# Fitting a helical minibinder to a DUF1573 domain

How does a helix grip a surface where exposed backbone lies between greasy patches and positive charges? Covering nonpolar groups is favorable, but any polar group stripped of its water needs a new hydrogen-bond partner. This site, on a DUF1573 domain-containing protein from Bacteroidota, poses both problems at once.

Target sequence: MKKSIFLMMLTIMSVTIIFAQRPVKTTKSEESKTVSTDTEVEIGPKAEWAATIIDLGEVQFMVKKDASFTLTNTGNHPLLITSARASCGCTNLKYSQEPILPGKSTELSVTFNGSGNGAFRKSITVQTNASENPTILQITGKVVKNN

Starting binder: SSEIVEIYIRMFQEQFRNYLSLLKLKLKKEKDEKKRREIRLRIREFEEMHREDMREIEEQKRYFRENNLSYDKLIDMIEDMMKMMEQFAKQILR

Backbone model:
């Protein structure tokens, strides 16, 4: 247990934190160019979600169901998903920690485990380097118990 | 059997206590006040997720018992929640 956590922590800290901060802070030369060439372009990454609510429809009780949220960087600097967390453990998340280059997209994958009864709404909180405020994603649907 | 479910619930709670201890150690070792505030907030969110997970586990345990359902899917649910707990804690520990 401790060895696994140690290896994970070292890898994540050295790769994601340093890389994400340096590209944003080294844009001084591009800032100068942006000021001289573009009149309405906001400098930095920009997070654009194709949808923030996905309706899973009817989900069979205790049968897993997948959904995918698409994030596009519509800005002019690298975009990072710095964290993503579900409101409960009933929702498994998979996402890339790699920078999303301008104009590129990534997928945040969600697996709902089918727990509960009837209508549900589960939240996912996503932090990026494009805003201090998190983005709230939601999956909705209805768990049905068919025999 | 319901005895096996109770073993899994105990494992889930023990995993939470173990990760919480590691997160508190990370907070104790952090010297940057801004990072300390962020770690404290994430620990509070980790504790809240655990409370929601325990509430869900108890409700589902009651449902399975009352409807005489096989506990296999309930155990699978608890194992998935343990994986999500690990992912959450590792994001803070990074």

The structures and binding outcomes that follow are computer predictions, not measurements. The 94-residue binder meets the target mainly through helices 2 and 3. Each variant is built on the current lead, the best design so far, and compared with it. All edits are in the binder.

## p.Glu45Phe and p.Glu56Tyr

In helix 2, Glu45 forms a salt bridge with target Arg85, and Glu56 hydrogen-bonds to the backbone of target Gly116. With both made aromatic, the binder likely ranks below the starting design, which stays the lead.

No reliable binding arrangement emerges, so the new contacts cannot be read. Lost polar pairing or added bulk could be responsible, at either position.

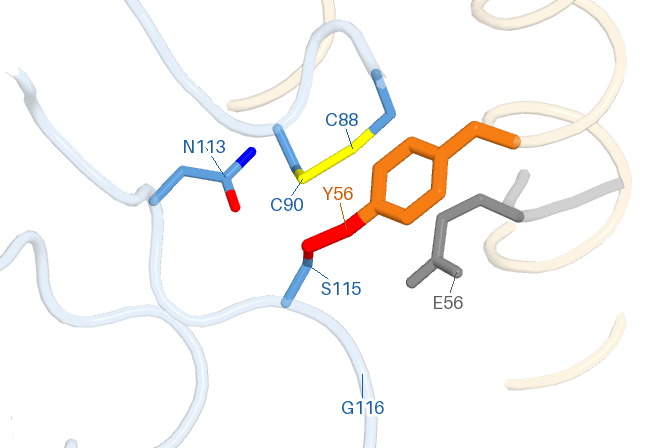
p.Glu56Tyr near target Cys88, Cys90, Asn113, Ser115 and Gly116, with the old side chain gray, the new one orange and target residues blue. Throughout, dashed lines are the polar contacts of just the one model drawn; some don't hold up in repeat predictions, and the text doesn't count them.

## p.Gln60Ala

Gln60, in helix 2, only grazes target Phe61, Met62, Ser115 and Gly116. The binder bearing alanine here is predicted to stick far better and becomes the current lead.

Ala60 merely brushes Phe61, but its surroundings change. Binder Glu52 now rests on target Cys88, binder Met77 reaches target Asn113, and binder Glu56 trades its Gly116 bond for a salt bridge with target Lys122. Removing a long, poorly engaged side chain probably lets the helices settle.

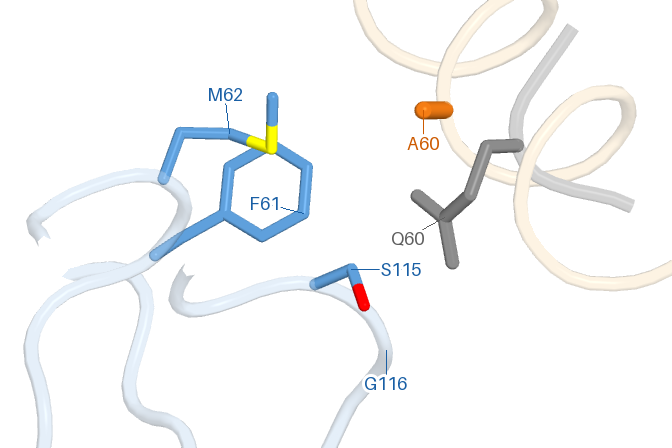
p.Gln60Ala beside target Phe61, Met62, Ser115 and Gly116.

## p.Met84Asn

Met84, in helix 3, lies against target Gly89, Asn92 and Leu93. Swapping in asparagine boosts predicted binding, and the edit is carried forward.

Asn84 stays against Gly89 and Asn92 while hydrogen-bonding to Asn92 and to the backbone of target Gly89 and Thr91. Its amide both donates and accepts hydrogen bonds, which plausibly outweighs losing contact with Leu93 and between binder Met81 and target Cys90.

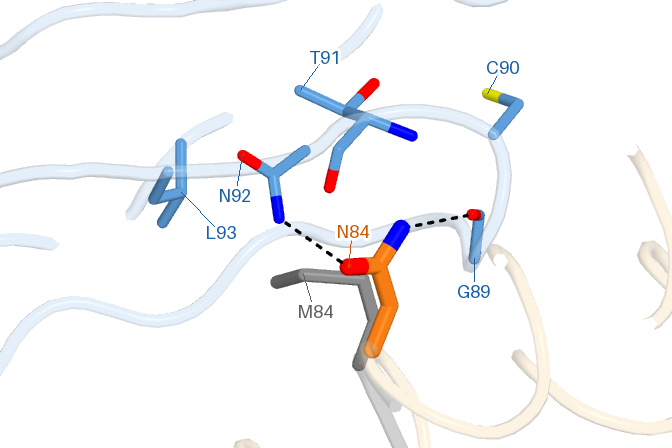
p.Met84Asn among target Gly89, Cys90, Thr91, Asn92 and Leu93.

## p.Arg42Phe and p.Glu56Lys

Arg42, in helix 2, leans on target Arg85 despite their like charges. Glu56 pairs with target Lys122 and hydrogen-bonds to target Ser115. The predicted verdict is a loss, and both edits are dropped.

Phe42 still touches Arg85. Lys56 lies against target Cys88, Cys90 and Ser115, but loses the hydrogen bond and brings positive charge near Lys122. That repulsion may outweigh gains elsewhere, including a salt bridge from binder Asp76 to target Lys64, though neither edit is tested alone.

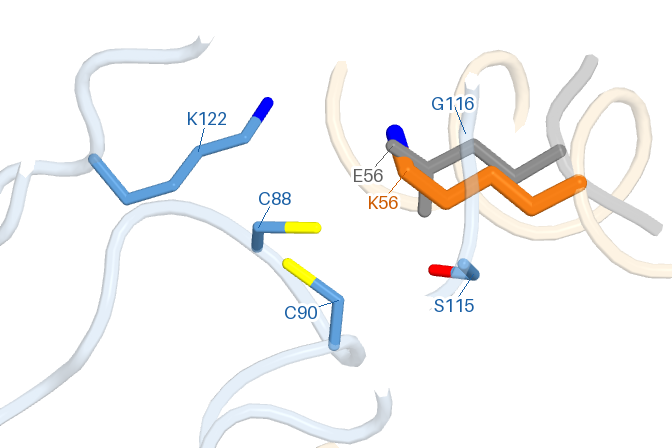
p.Glu56Lys near target Cys88, Cys90, Ser115 and Lys122.

## p.Glu38Ile

Glu38, in helix 2, has no lasting contact with the target. With isoleucine here, the binder likely ranks alongside the current lead, which is retained.

Ile38 is equally uninvolved, which probably explains the tie. Binder Asn84 loses its bond to target Thr91 without evident cost.

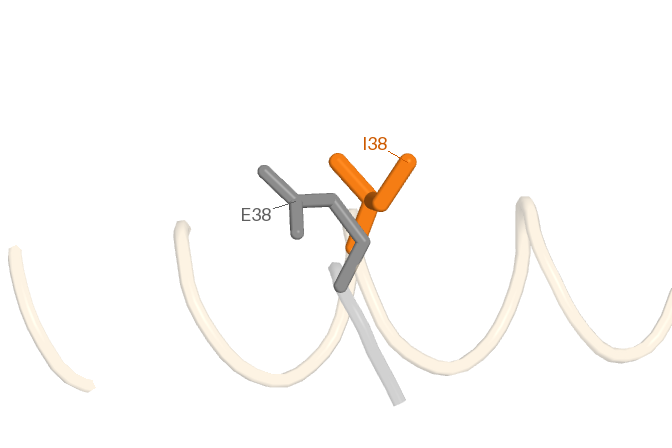
p.Glu38Ile, with no target residue near enough to draw.

## p.Leu74Phe and p.Asn84Leu

In helix 3, Leu74 skims target Met62, while Asn84 hydrogen-bonds to target Gly89, Thr91 and Asn92. This variant is expected to stick far worse than the current lead and is discarded.

Phe74 also just skims Met62. Leu84 covers Gly89 and Asn92 but cannot hydrogen-bond through its side chain. Unpartnered polar groups are a likely cost, consistent with the earlier methionine comparison, although Phe74 may contribute.

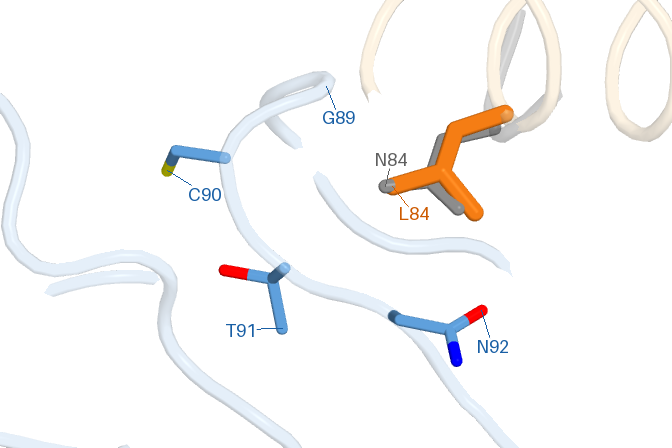
p.Asn84Leu against target Gly89, Cys90, Thr91 and Asn92.

## p.Met81Val

Met81, in helix 3, rests on target Gly89. Substituting valine leaves predicted binding about the same, so the lead keeps methionine.

Val81 still reaches Gly89, suggesting that a smaller nonpolar group suffices. Binder Lys73 loses contact with target Met62, apparently at little cost.

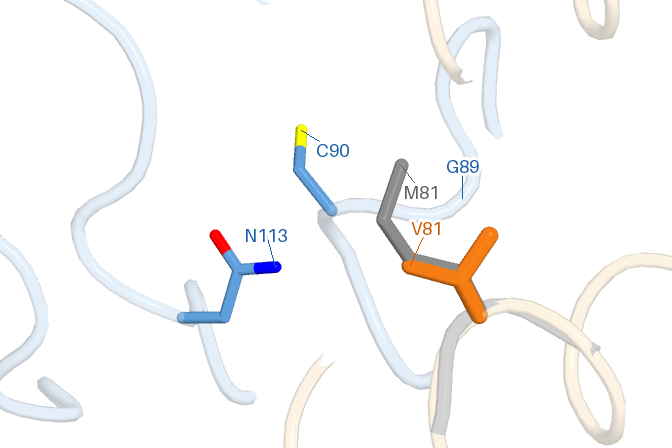
p.Met81Val near target Gly89, Cys90 and Asn113.

## p.Glu56Gln

This edit removes the charge from Glu56, the partner of target Ser115 and Lys122. The computed verdict is neutral, and the lead is unchanged.

Gln56 keeps the packing and hydrogen bond with Ser115 but gives up the salt bridge. That bridge therefore seems dispensable, perhaps because binder Glu52 also pairs with Lys122.

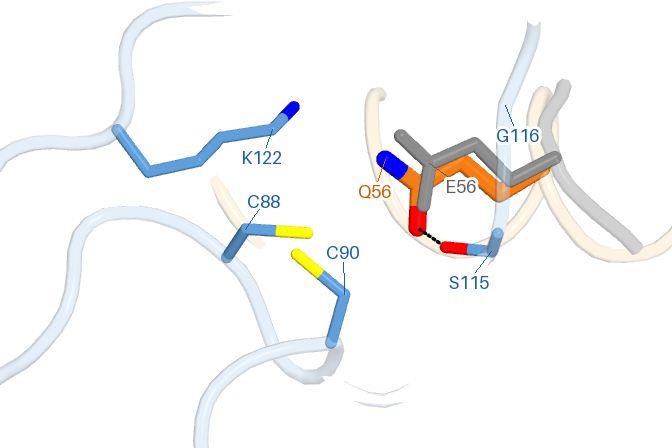
p.Glu56Gln near target Cys88, Cys90, Ser115 and Lys122.

## p.Phe64Tyr and p.Gln91Tyr

Phe64, in helix 2, contacts target Phe61 and Met62. Gln91, in helix 3, touches target Ser83 and hydrogen-bonds to the backbone of target Ala84. With two tyrosines, the binder likely ranks far below the current lead, and the variant is set aside.

Tyr64 retains only Met62 and Tyr91 only Ser83, while binder Met81 regains target Cys90. A large ring may fit poorly against the target strand at Ser83, but this pair cannot separate the two edits.

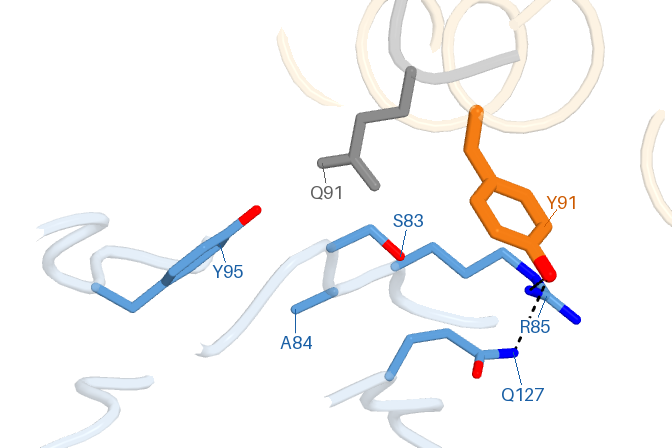
p.Gln91Tyr near target Ser83, Ala84, Arg85 and Tyr95.

## p.Glu52His and p.Lys73Phe

Glu52, in helix 2, rests on target Cys88 and forms a salt bridge with target Lys122. Lys73, in helix 3, touches target Met62. The edited binder is predicted to stick far worse, so neither edit is kept.

His52 preserves the Cys88 contact but offers Lys122 only a hydrogen bond, and Phe73 still touches Met62. Weaker charge pairing may matter, although these modest contact changes do not fully explain so large a drop.

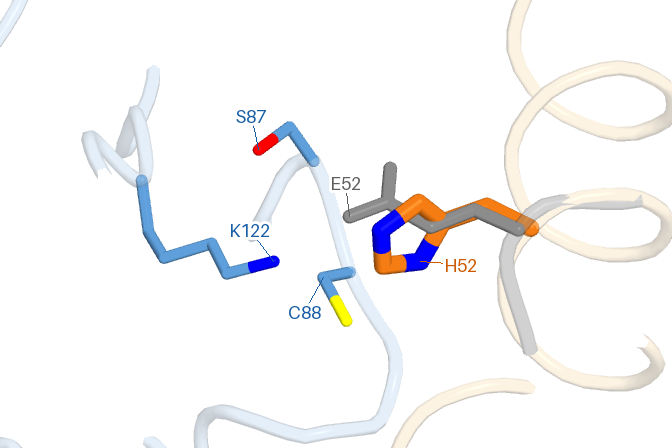
p.Glu52His beside target Ser87, Cys88 and Lys122.

## p.Leu74Ile

Leu74 makes only glancing contact with target Met62. Replacing it with its isomer impairs predicted binding, and leucine stays.

Ile74 makes the same glancing contact, so the interface offers no explanation. Isoleucine branches close to the backbone and might disturb helix 3 or the binder's internal packing.

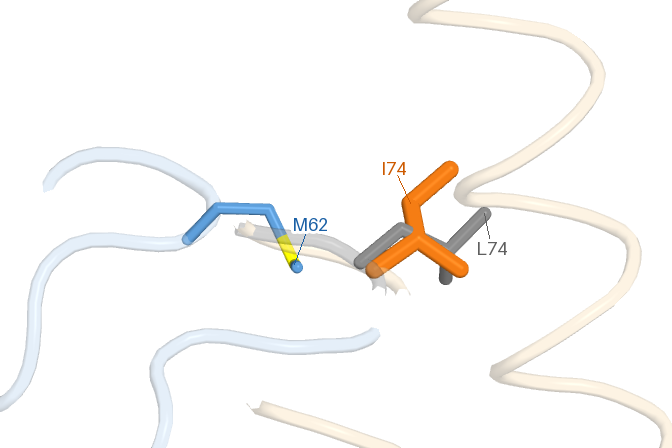
p.Leu74Ile near target Met62, with the old binder overlaid on the new pose.

## p.Arg55Ser

Arg55, in helix 2, has no persistent target partner. The predicted verdict on serine is neutral, and the edit is not adopted.

Ser55 finds no partner either, so this position probably contributes little. Binder Met81 picks up target Cys90 with no apparent benefit.

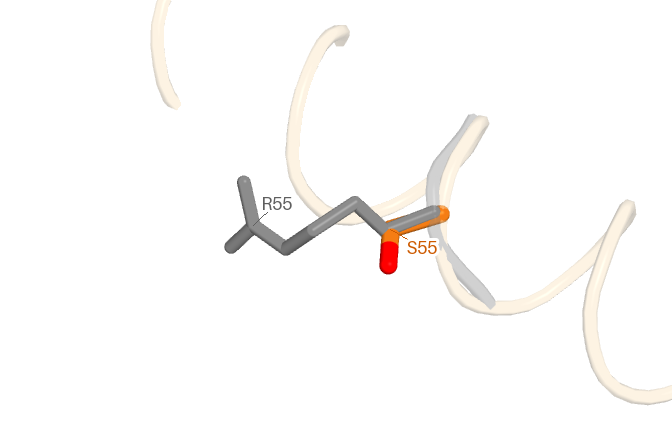
p.Arg55Ser, with no target residue close enough to show.

## p.Gln91Val and p.Arg94His

Gln91 contacts target Ser83 and the Ala84 backbone, while Arg94, at the binder's tail, brushes target Thr82 and Gln97. With both edits, the binder likely ranks level with the current lead, which stands.

Val91 keeps only Ser83, His94 has no steady partner, and binder Glu52 loses its bridge to target Lys122. Neither that bridge nor the Ala84 bond appears essential, so their loss alone is unlikely to explain the large drops with His52 or Tyr91.

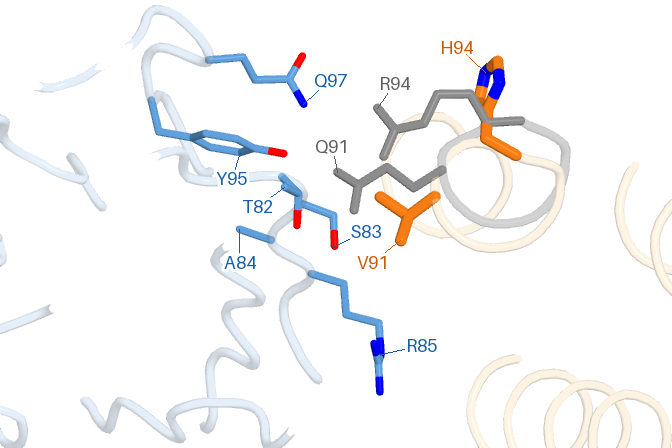
p.Gln91Val and p.Arg94His near target Thr82, Ser83, Ala84, Tyr95 and Gln97.

## p.Glu56Asp and p.Phe64Tyr

Glu56 engages target Ser115 and Lys122, and Phe64 lies against target Phe61 and Met62. The binder bearing both edits is predicted to stick better and becomes the current lead.

Asp56 holds Ser115 without the salt bridge, and Tyr64 contacts only Met62. Binder Ala60 now packs against Met62, while binder Lys73 leaves it and binder Asn84 stops packing against target Gly89. Helix 2 may sit more snugly, but neither edit can take sole credit. Since Tyr64 is tolerated here, Tyr91 becomes the likelier cause of the earlier double-tyrosine loss.

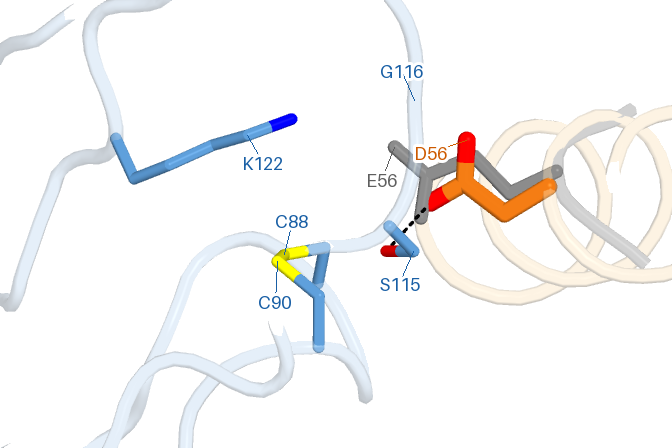
p.Glu56Asp near target Cys88, Cys90, Ser115 and Lys122.

## p.Glu59Tyr and p.Phe88Ile

Glu59, in helix 2, forms a salt bridge with target Lys145, and Phe88, in helix 3, lies on target Arg85. Together, these edits leave predicted binding essentially unaltered and are not carried forward.

Tyr59 spreads across target Phe61, Gly116, Asn117 and Lys145, hydrogen-bonding to the lysine. Ile88 keeps Arg85, and binder Lys73 regains target Met62. However, binder Asn84 loses its hold on target Asn92, so gains and losses may cancel.

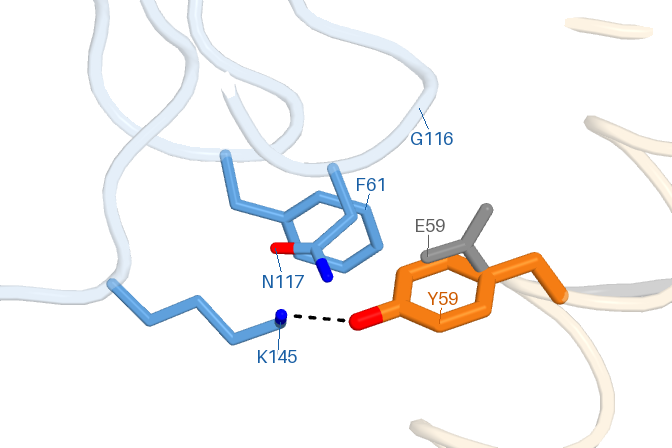
p.Glu59Tyr beside target Phe61, Gly116, Asn117 and Lys145.

## p.Asn84Asp and p.Phe88Glu

Asn84 bonds to target Asn92 and the Gly89 and Thr91 backbone, while Phe88 covers target Arg85. The predicted verdict is a large loss, and the lead is retained.

Asp84 keeps only the Asn92 bond. Unlike an amide, a carboxylate cannot donate hydrogen bonds to backbone carbonyls, and it is costly to bury. Glu88 touches Arg85 without forming a salt bridge, so either edit may be responsible.

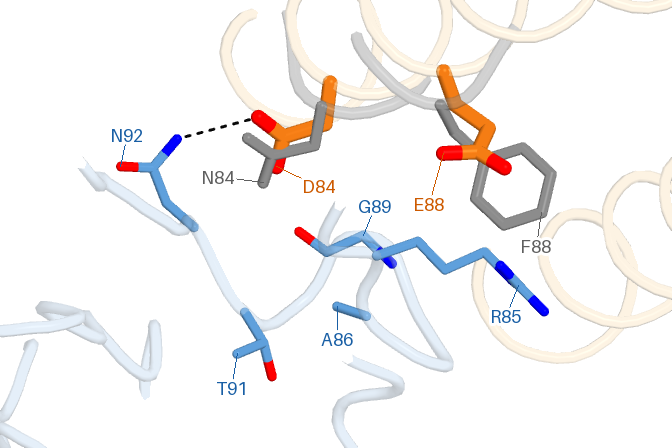
p.Asn84Asp and p.Phe88Glu near target Arg85, Ala86, Gly89, Thr91 and Asn92.

## What this target wants from a binder

The best design overall carries p.Glu56Asp, p.Gln60Ala, p.Phe64Tyr and p.Met84Asn. It is predicted to bind far better than the start, with a confidently modelled interface.

Final binder: SSEIVEIYIRMFQEQFRNYLSLLKLKLKKEKDEKKRREIRLRIREFEEMHREDMRDIEEAKRYYRENNLSYDKLIDMIEDMMKNMEQFAKQILR

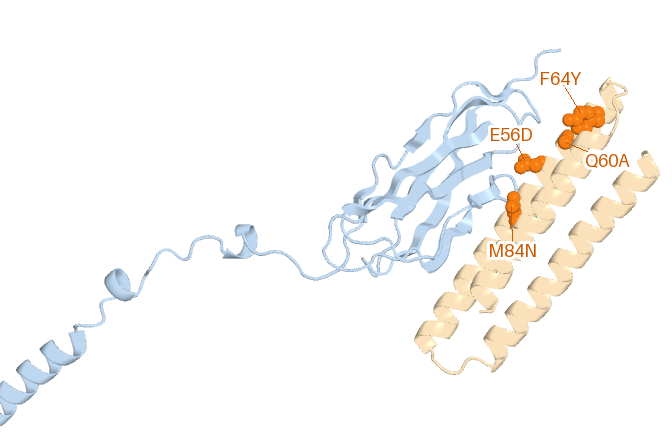
The final complex, with the target pale blue, the binder pale orange and side chains that differ from the start as orange spheres.

The predictions most clearly favor a small side chain at binder position 60, beside target Phe61 and Met62, and a neutral amide at 84, facing target Gly89, Thr91 and Asn92. At 56, they favor a hydrogen-bond partner for target Ser115, with or without negative charge.

Around these positions, binder Tyr63, Tyr64 and Met77 cover the target's Phe61 and Met62 patch, while Met49 and Met81 meet target Cys88 and Gly89. A nonpolar residue at 88 covers target Arg85. Binder Glu45, Glu52, Glu59 and Asp80 pair with target Arg85, Lys122, Lys145 and Lys64, respectively, and Asp53 bonds to the Gly89 backbone, though none is shown to be indispensable.

The predictions argue against isoleucine at 74. Less certainly, because these edits come in pairs, they disfavor leucine or aspartate at 84, lysine or tyrosine at 56, and tyrosine at 91. Overall, they reward close fit and matched hydrogen bonds more than added bulk.